Biochemist: The target is phosphohistidine phosphatase from Gammaproteobacteria, and the sequence may be one domain of it: MTLKSLLLIRHAKSSWKDPSLTDLQRPLKKRGIRNAREMAERIGELKLEIQKIISSPARRAVQTLDEMADATGFGQDSVQIMPELYSFDYDDVIVSLKTLDDLWQSVAMVGHNPAITDAVNFLALEHIGNIPTCGIALLELDIDHWTDLRAGCARLQHYDFPKNDPHSDD
The starting binder is an 85-residue minibinder: SKVERIEYKHEKIKNWIKKYEGFFSKEISEIVEKLFNKLQELLKIVEETKDEEVMLLWYEIHEILSMILEDEEEKYKKFMKKLNQ

The two are predicted to dock like this:
């Protein structure tokens, strides 16, 4: 029986059409908002007892969490923005996850590809090519402490993502 | 190393473009070409300097290009499914 679980979330579909914005400032598209709400309903159906939600500071990640709040029950006082999670390299994500409080047994994280896809593959020894935007991966971790994260320490319990029609974009 | 991971991802996205480029509209082809050319410029700088700020910029552009390719791949698959109906 595992002592920890991790729900990895790639942020929802964002806009890149405003060149005056920095990458941190890029907002969600209307499709991204719809997908986040749809996926939040599916997360809520899993009946997870998430104790802590951590997120990249990028606007698109924070907006994804904001849109998910109602259906998932992710409480405001359970969300922590971690600057280190604005990273595209999975090794940085693993390093950050190793710093988590061991009292947090069930954690959700919102981050970026390719780091999210690579982290799932590293932790669960999976071969997912590319996790789509707003994709989620639930990992059951066979570890006592976050610092014990290592290759193959997880089982992929649930993997899901939106089924989109790109022609319905805003 | 971080550089080697970027080099690997660069080759992967190059192959991803090649797989679908025959399907791209003129507008998509132009955008993809501009973004990929920028990735090539930044990759040379990453290889020469190992500057982590340049690595971050490379990844930021790579993510935008990846999202475009995800949409094109999905459109292609739906197009092919309709042909088989």
């Amino acid at each position: 029986m595992t002592l920890k679980s991790l729900l990895l979330i790639r942020h929802a579909k964002s806009s890149w059409k405003d060149p005056s914005l920095t990458d941190l400032q890029r907002p969600l598209k209307k499709r991204g908002i719809r997908n986040a709400r749809e996926m939040a309903e599916r997360i809520g159906e899993l009946k997870l007892e998430i104790q802590k939600i951590i997120s990249s500071p990028a606007r698109r990640a924070v907006q994804t969490l904001d849109e998910m709040a109602d259906a998932t029950g992710f409480g405001q006082d359970s969300v922590q923005i971690m600057p280190e999670l604005y990273s595209f390299d999975y090794d940085d994500v693993i390093v950050s996850l190793k710093t988590l409080d061991d009292l947090w047994q069930s954690v959700a994280m919102v981050g970026h590809n390719p780091a999210i896809t690579d982290a799932v593959n590293f932790l669960a020894l999976e071969h997912i090519g590319n996790i789509p935007t707003c994709g989620i991966a639930l990992l059951e971790l066979d570890i006592d402490h976050w610092t014990d994260l290592r290759a193959g320490c997880a089982r992929l319990q649930h993997y899901d993502f939106p089924k989109n029609d790109p022609h319905s974009d805003d | 190393s971080k550089v080697e991971r970027i080099e690997y991802k660069h080759e992967k996205i190059k192959n991803w473009i090649k797989k679908y480029e025959g399907f791209f509209s003129k507008e998509i082809s132009e955008i993809v070409e501009k973004l990929f050319n920028k990735l090539q410029e930044l990759l040379k700088i990453v290889e020469e300097t190992k500057d982590e700020e340049v690595m971050l910029l490379w990844y930021e552009i790579h993510e935008i290009l990846s999202m475009i390719l995800e949409d094109e791949e999905e459109k292609y698959k739906k197009f092919m499914k309709k042909l088989n109906q």
No laboratory measurements stand behind what follows; the structures and the effects on binding are all computational predictions.

Biochemist: The first round changes two residues, Arg5Ile on helix 1 and Glu63Gln on helix 3. How does the pair do?

Structural biologist: Together they are predicted to be strongly deleterious, so the template stays as it is. In the template, the binder's Arg5 packs on the target's Asp89 and Tyr90 and forms a salt bridge with Asp89. Glu63 bridges the target's Arg26 and Arg60 and hydrogen-bonds to His11. The variant has no reliably predicted pose, so its new contacts can't be read. Both mutations remove a charge that faces opposite charge on the target, which probably hurts, but the round can't divide the blame.

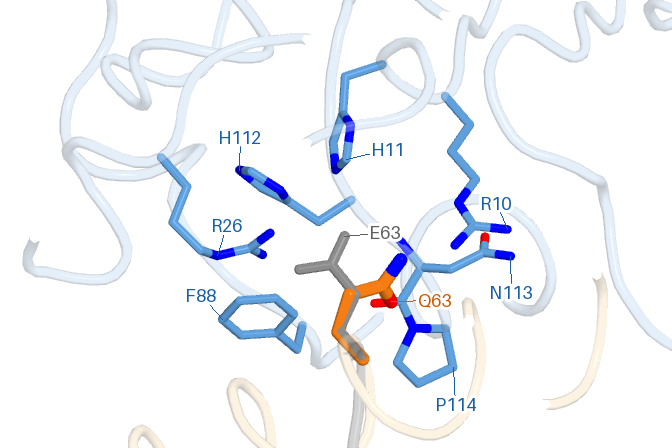
Close-up of Glu63Gln laid onto the earlier design's pose, with the old side chain gray, the new one orange and the target's residues, including Arg10, His11, Arg26 and Phe88, in blue. Only one of the repeated predictions is pictured each time, with dashes for its possible hydrogen bonds; the text goes by what most predictions agree on, which may be fewer bonds.

Biochemist: Next come two helix 3 mutations, Tyr59Trp and Asp71Tyr. Do they help?

Structural biologist: No, the pair is predicted to be strongly harmful, and the template is kept. Trp59 still packs on the target's Phe88 and Pro114 and adds Asp89. Asp71, however, gives up salt bridges with the target's Lys13 and Arg31, and Tyr71 finds no lasting partner. Losing that negative charge is a likely contributor, though Trp59 isn't cleared. Elsewhere, Met67 loses its contacts with Lys13, and Ile68 comes away from the target's Trp16.

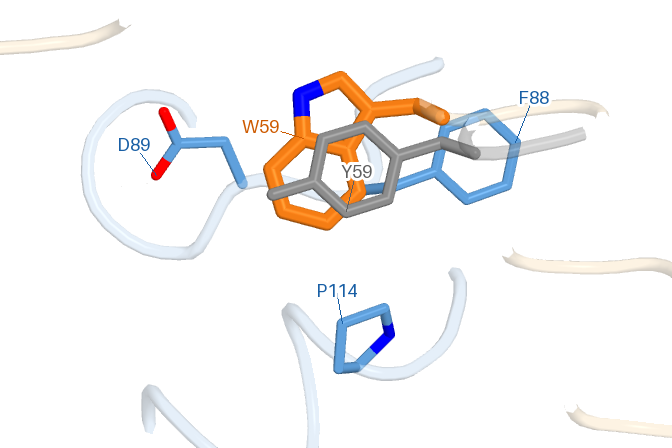
Close-up of Tyr59Trp beside the target's Phe88, Asp89 and Pro114.

Biochemist: What about Arg5His on helix 1 with His62Leu and Lys75Leu on helix 3?

Structural biologist: This trio is predicted to be highly deleterious, and the template doesn't change. Arg5 again loses its place against Asp89 and Tyr90. His62 only grazes the target's Pro114, while Lys75 packs on Pro166 and His167. The variant's pose is too uncertain to show what replaces these contacts. Histidine is less dependably charged than arginine, which may weaken the pairing with Asp89, but the three effects can't be separated.

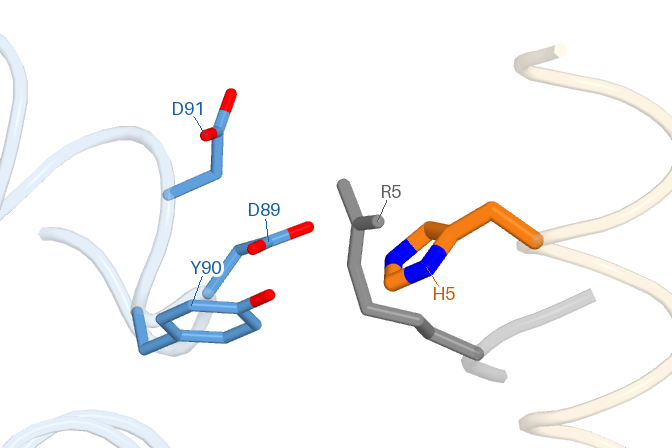
Close-up of Arg5His laid onto the earlier design's pose, near the target's Asp89, Tyr90 and Asp91.

Biochemist: The following round combines Met67Glu and Lys77Asn, both on helix 3. What happens?

Structural biologist: The pair is predicted to be beneficial, by a plain margin, and becomes the new template. Met67 packs on the target's Lys13 and Thr133, and its backbone hydrogen-bonds to Lys13. Glu67 keeps all of that and adds hydrogen bonds to Ser14, both side chain and backbone. An acidic, polar side chain plausibly suits this basic, polar patch better than methionine does. Residue 77 has no steady target contact before or after. Nearby, Glu70 gains a salt bridge with Lys13, while Glu63 loses its bridge to Arg26.

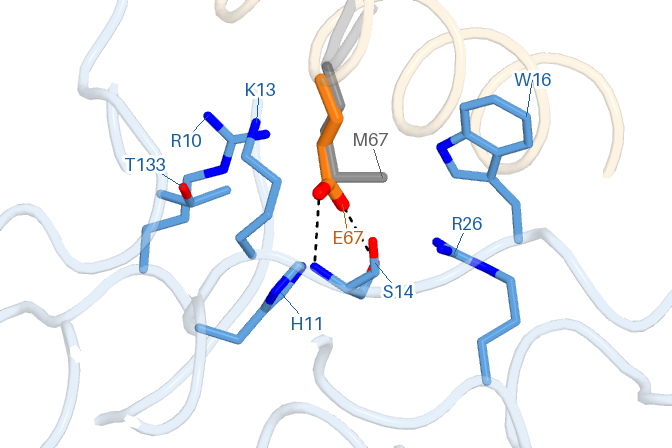
Close-up of Met67Glu among the target's Lys13, Ser14, Arg26 and Thr133.

Biochemist: With Glu67 and Asn77 now in the template, how do Trp16Arg on helix 1 and His62Leu and Ser66Glu on helix 3 fare?

Structural biologist: They are predicted to be harmful as a set, though not drastically, and the template stands. Residue 16 makes only slight contact with the target's Asn130 either way. Leu62 packs more firmly on Pro114. Glu66 comes near Arg10, Asn113 and Asn130, while neighbouring Glu70 loses its salt bridge with Arg10 and its hydrogen bond to Asn130, picking up Thr133 and Pro132 instead. The new acid may be competing with Glu70 for Arg10, but that remains a guess.

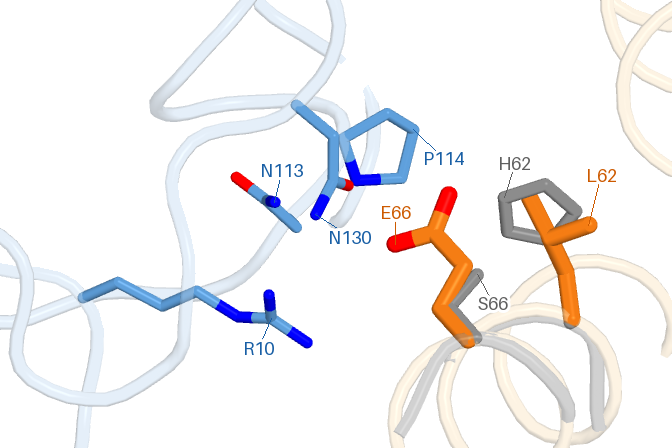
Close-up of Ser66Glu and His62Leu near the target's Arg10, Asn113, Pro114 and Asn130.

Biochemist: Now three neighbours on helix 3 change at once: Glu67Asp, Glu70Arg and Asp71Ser. Is that tolerated?

Structural biologist: Far from it: the combination is predicted to be severely deleterious, and it is not carried forward. In the template, Glu67 holds Lys13 and Ser14, Glu70 bridges Arg10 and Lys13 and hydrogen-bonds to Asn130, and Asp71 bridges Lys13 and Arg31. No trustworthy pose comes out for the variant. Arg70 would put positive charge beside the target's basic residues, a probable source of repulsion, but the other two mutations may contribute.

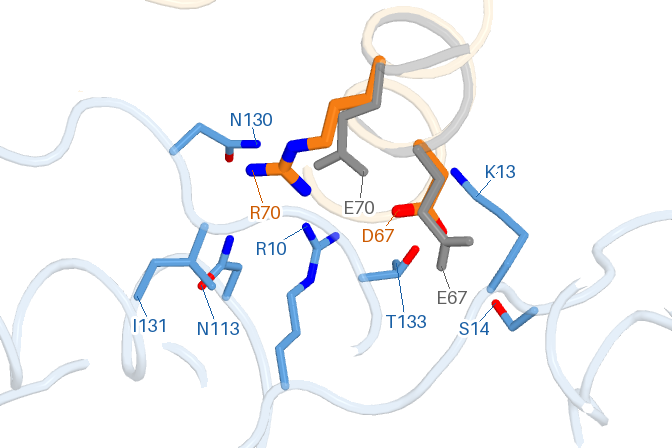
Close-up of Glu70Arg and Glu67Asp laid onto the earlier design's pose, with the target's Arg10, Lys13, Ser14 and Asn130 among the residues drawn.

Biochemist: Lys9Tyr and Glu11Lys on helix 1 are tried with Glu53Lys on helix 3. Which way does that go?

Structural biologist: Neither way; the set is predicted to be neutral, and the template is retained. Lys9 packs on the target's Pro114 and bridges Asp118. Tyr9 still packs on Pro114 and exchanges the salt bridge for a hydrogen bond to Asp118, so a polar aromatic residue seems an adequate substitute. Positions 11 and 53 have no steady target contact before or after.

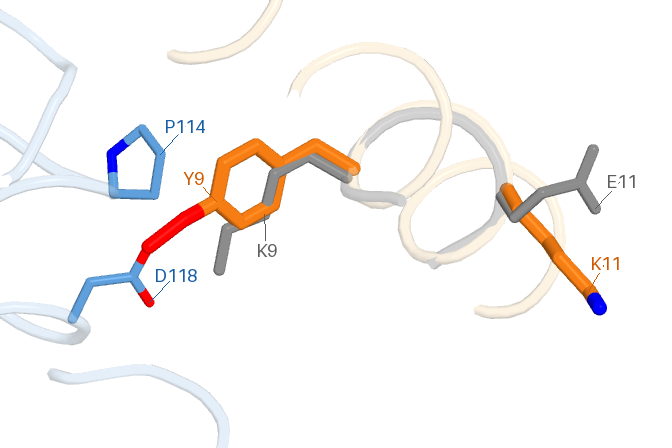
Close-up of Lys9Tyr and Glu11Lys by the target's Pro114 and Asp118.

Biochemist: What do Glu63Ala, Glu67Arg and Glu74Pro do, all on helix 3?

Structural biologist: As a group they are predicted to be very harmful, leaving the template in place. Glu63 bridges the target's Arg60, hydrogen-bonds to His11 and packs on His11 and Phe88; alanine is too small and nonpolar to replace that. Glu67 is the residue on Lys13 and Ser14, and Glu74 just brushes Lys163. The variant can't be placed with confidence. Two acids vanish from a basic surface, and proline can also disrupt a helix, so several causes are possible.

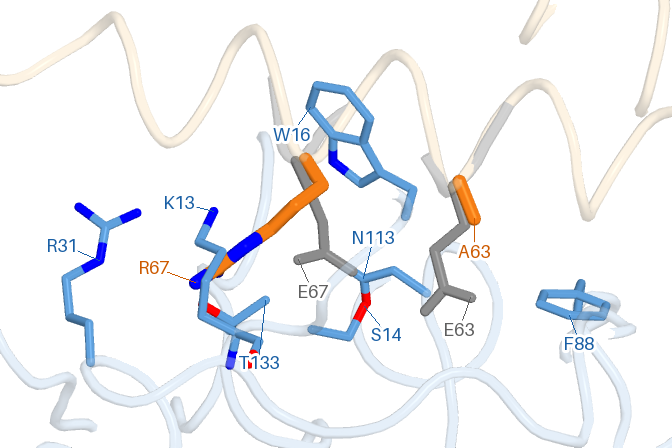
Close-up of Glu67Arg and Glu63Ala laid onto the earlier design's pose, with the target's Lys13, Ser14, Phe88 and Thr133 among the residues drawn.

Biochemist: The next round moves to helix 2, with Leu35Lys and Glu48Lys. Does anything change?

Structural biologist: Very little: the two are predicted to be harmless but no improvement, so they are not adopted. Leu35 has no steady contact with the target, whereas Lys35 packs on the target's Trp16. Residue 48 stays clear of the target in both versions. The new contact evidently brings no clear predicted gain in this pairing.

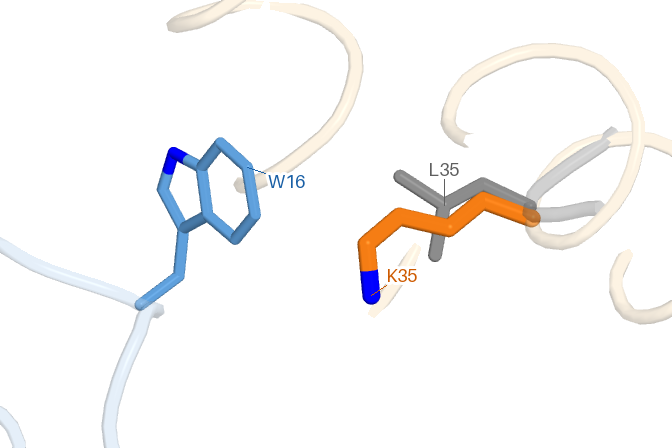
Close-up of Leu35Lys beside the target's Trp16.

Biochemist: Back on helix 3, how do Glu60Gln, Glu67Ile and Glu74Met perform?

Structural biologist: Poorly; the trio is predicted to be strongly deleterious, and the template holds. Glu60 hydrogen-bonds to the target's Tyr86 and packs on Asp23 and Phe88, but Gln60 keeps only Asp23. Ile67 sits loosely near Arg10, Lys13 and Trp16, without the hydrogen bonds to Ser14. Met74 has no steady contact. A greasy side chain can't replace the acid's polar contacts at 67, which may explain part of the loss. Lys2 also loses its salt bridge with Asp92.

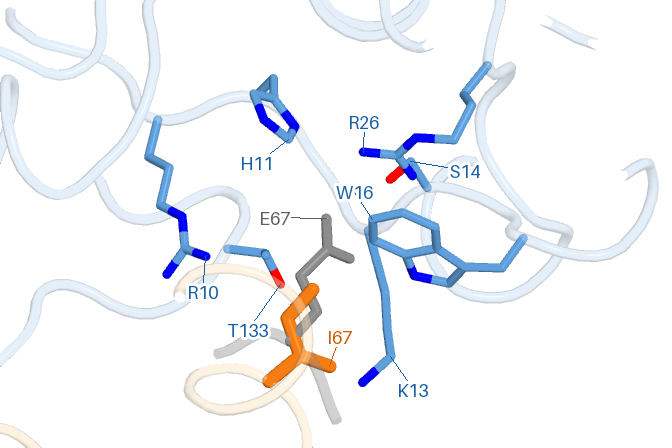
Close-up of Glu67Ile, with the target's Arg10, Lys13, Ser14 and Trp16 among the residues drawn.

Biochemist: Then Lys2His on helix 1 joins Tyr59Phe and His62Pro on helix 3. What is the verdict?

Structural biologist: The prediction is heavily against them, as a strongly harmful set, and the template remains. Lys2 bridges the target's Asp92, Tyr59 packs on Phe88 and Pro114, and His62 lightly touches Pro114. The variant's pose is unresolved. Proline within a helix is a plausible disruption, yet the weaker charge at 2 and the lost hydroxyl at 59 can't be ruled out.

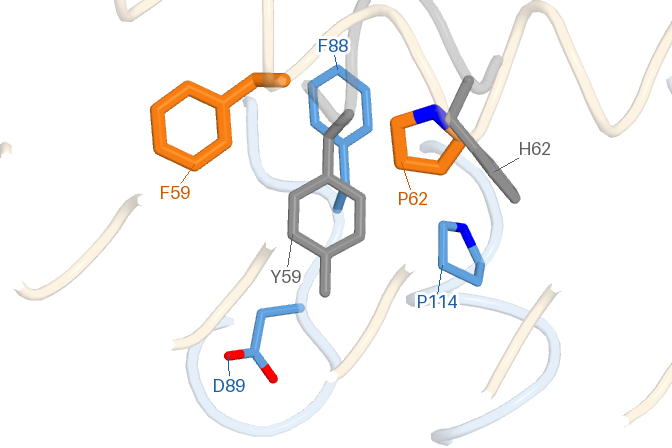
Close-up of Tyr59Phe and His62Pro near the target's Phe88, Asp89 and Pro114.

Biochemist: A smaller round pairs Lys2Asn on helix 1 with Glu70Gln on helix 3. Are these gentle swaps tolerated?

Structural biologist: Apparently not, since the pair is predicted to be strongly deleterious; the template is unchanged. Lys2 loses the charge that pairs with the target's Asp92, and Glu70 loses the one that pairs with Arg10 and Lys13. Both replacements are polar but neutral, so lost charge pairing is the likeliest reason. With no dependable pose, the two shares stay unknown.

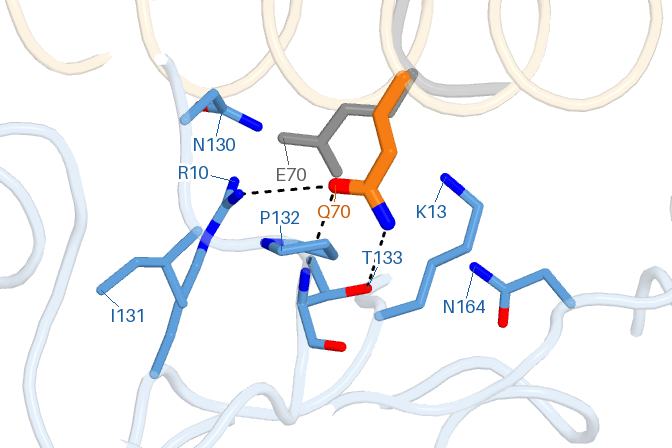
Close-up of Glu70Gln, with the target's Arg10, Lys13, Asn130 and Thr133 among the residues drawn.

Biochemist: How about Arg5Asn and Lys9Asn on helix 1, together with Glu70His on helix 3?

Structural biologist: The three are predicted to be very harmful together, and the template survives again. Asn5 still packs on the target's Asp89 but loses the salt bridge and Tyr90. Asn9 keeps Pro114 and hydrogen-bonds to Asp118, much as Tyr9 does. His70 packs on Pro132 and drops Arg10, Lys13 and Asn130. The whole binder also shifts, and Lys2 loses Asp92. Missing charge at 5 and 70 is the more probable cause.

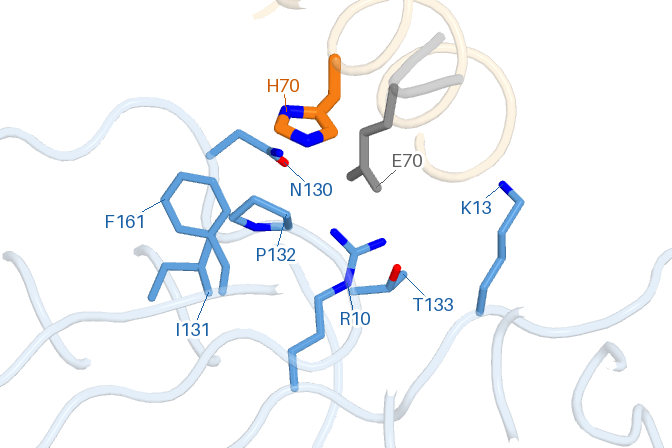
Close-up of Glu70His, with the target's Arg10, Lys13, Asn130 and Pro132 among the residues drawn.

Biochemist: Helix 3 is altered again with Glu67Ala, Glu70Asp and Glu74Asp. Does keeping the charge at 70 and 74 suffice?

Structural biologist: It doesn't: the set is predicted to be strongly deleterious, so the template stays. Ala67 leaves Lys13 and Ser14 and packs on the target's Trp16. Asp70 keeps Lys13 but loses Arg10 and Asn130, perhaps because aspartate is shorter. Asp74 gains salt bridges with Lys13 and Arg31, which evidently don't compensate. Further away, Lys9 loses its bridge to Asp118.

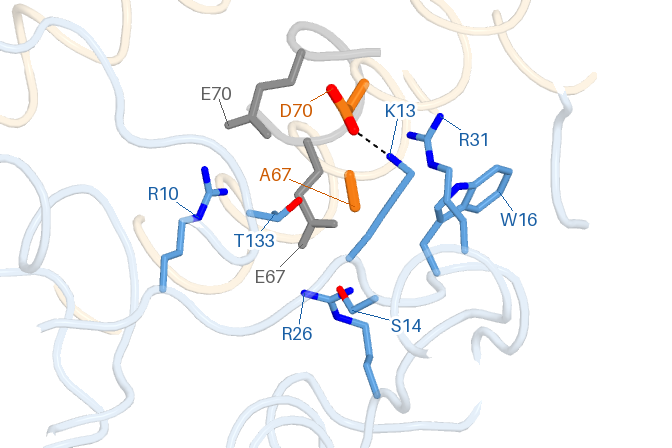
Close-up of Glu67Ala and Glu70Asp, with the target's Arg10, Lys13, Ser14 and Arg31 among the residues drawn.

Biochemist: What follows from Glu63Phe, Ile68Lys and Glu74Ser, also on helix 3?

Structural biologist: A large loss: the trio is predicted to be severely harmful and is dropped. Glu63 gives up its polar and charged contacts with the target's His11 and Arg60. Ile68 packs on the target's Trp16, and lysine there swaps a nonpolar side chain for a charged one. Either change could plausibly hurt, and the variant's uncertain pose doesn't settle which matters more.

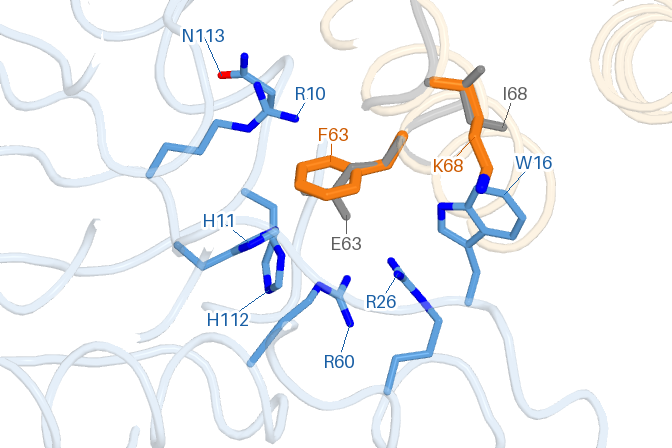
Close-up of Glu63Phe and Ile68Lys laid onto the earlier design's pose, with the target's His11, Trp16 and Arg60 among the residues drawn.

Biochemist: Leu35Lys returns, now with Lys9His on helix 1 and Glu53Asn on helix 3. Does the new company matter?

Structural biologist: This combination is predicted to be plainly beneficial and becomes the template. His9 keeps packing on the target's Pro114 and replaces the salt bridge to Asp118 with a hydrogen bond. Lys35 again packs on Trp16, and Asn53 touches nothing steadily. Arg5 also gains a bridge to Asp91, Glu63 one to Arg10, and His62 packs on Pro114. Since Tyr9 and the earlier Lys35 round are both neutral, the contacts don't show which mutation earns the gain.

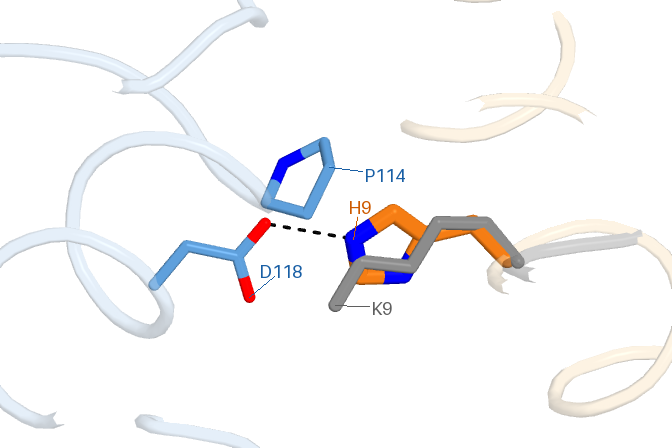
Close-up of Lys9His next to the target's Pro114 and Asp118.

Biochemist: On that template, what do Lys2Trp on helix 1 and Glu67Arg and Glu70Lys on helix 3 do?

Structural biologist: They are predicted to be strongly deleterious as a trio, and the template is kept. Lys2 bridges the target's Asp89 and Asp92, which tryptophan can't do. Glu67 now also bridges Arg26, and Glu70 bridges Arg10 and Lys13. Reversing both acids sets positive charge against positive charge, a likely cause of the loss, although no confident pose emerges and Trp2 may share the blame.

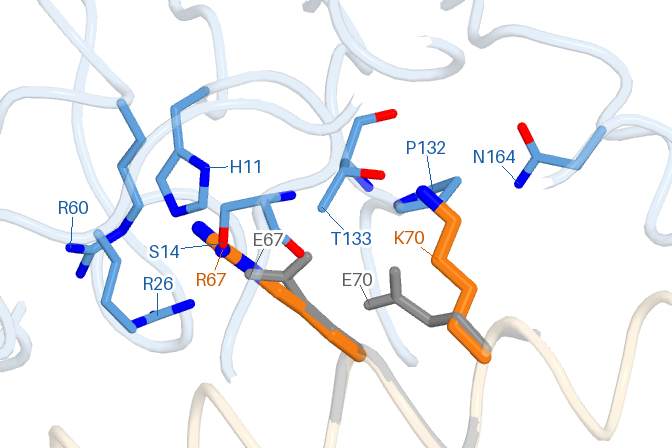
Close-up of Glu70Lys and Glu67Arg laid onto the earlier design's pose, with the target's Ser14, Arg26, Pro132 and Thr133 among the residues drawn.

Biochemist: Which design stands at the end, then?

Structural biologist: The one carrying Lys9His, Leu35Lys, Glu53Asn, Met67Glu and Lys77Asn, predicted to be far better than the start: SKVERIEYHHEKIKNWIKKYEGFFSKEISEIVEKKFNKLQELLKIVEETKDENVMLLWYEIHEILSEILEDEEEKYNKFMKKLNQ

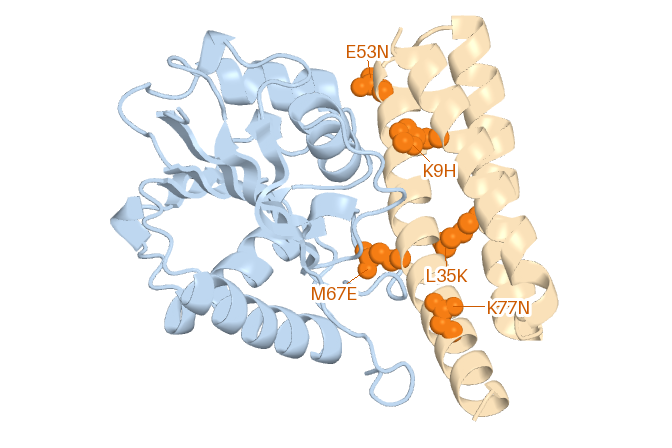
The whole final complex, with the target pale blue, the binder pale orange and the side chains that differ from the start shown as orange spheres.

Biochemist: So what does this target want from a binder?

Structural biologist: The predictions favor matching its charges. On helix 1, positive residues at 2 and 5 face the target's Asp89, Asp91 and Asp92, and every round that replaces either one does badly. Position 9 is more forgiving: lysine, tyrosine and histidine all keep Pro114 and Asp118.

On helix 3, the predictions favor glutamate at 63, 67 and 70, against Arg10, Lys13, Ser14, Arg26 and Arg60. Neutral or nonpolar replacements there, positive ones at 67 and 70, and even the shorter aspartate at those two all fall in rounds with large losses. Asp71 appears to support the same patch through Lys13 and Arg31. Around these charges, Tyr59 packs on Phe88 and Pro114, while Ile31, Ile64 and Ile68 offer nonpolar contact to the target's Trp16, and Lys35 can join them.

The things to avoid are lost or reversed charge at these sites and, more tentatively, proline within helix 3. The doubt is that every round combines mutations, so no single position is proven decisive, even by computation.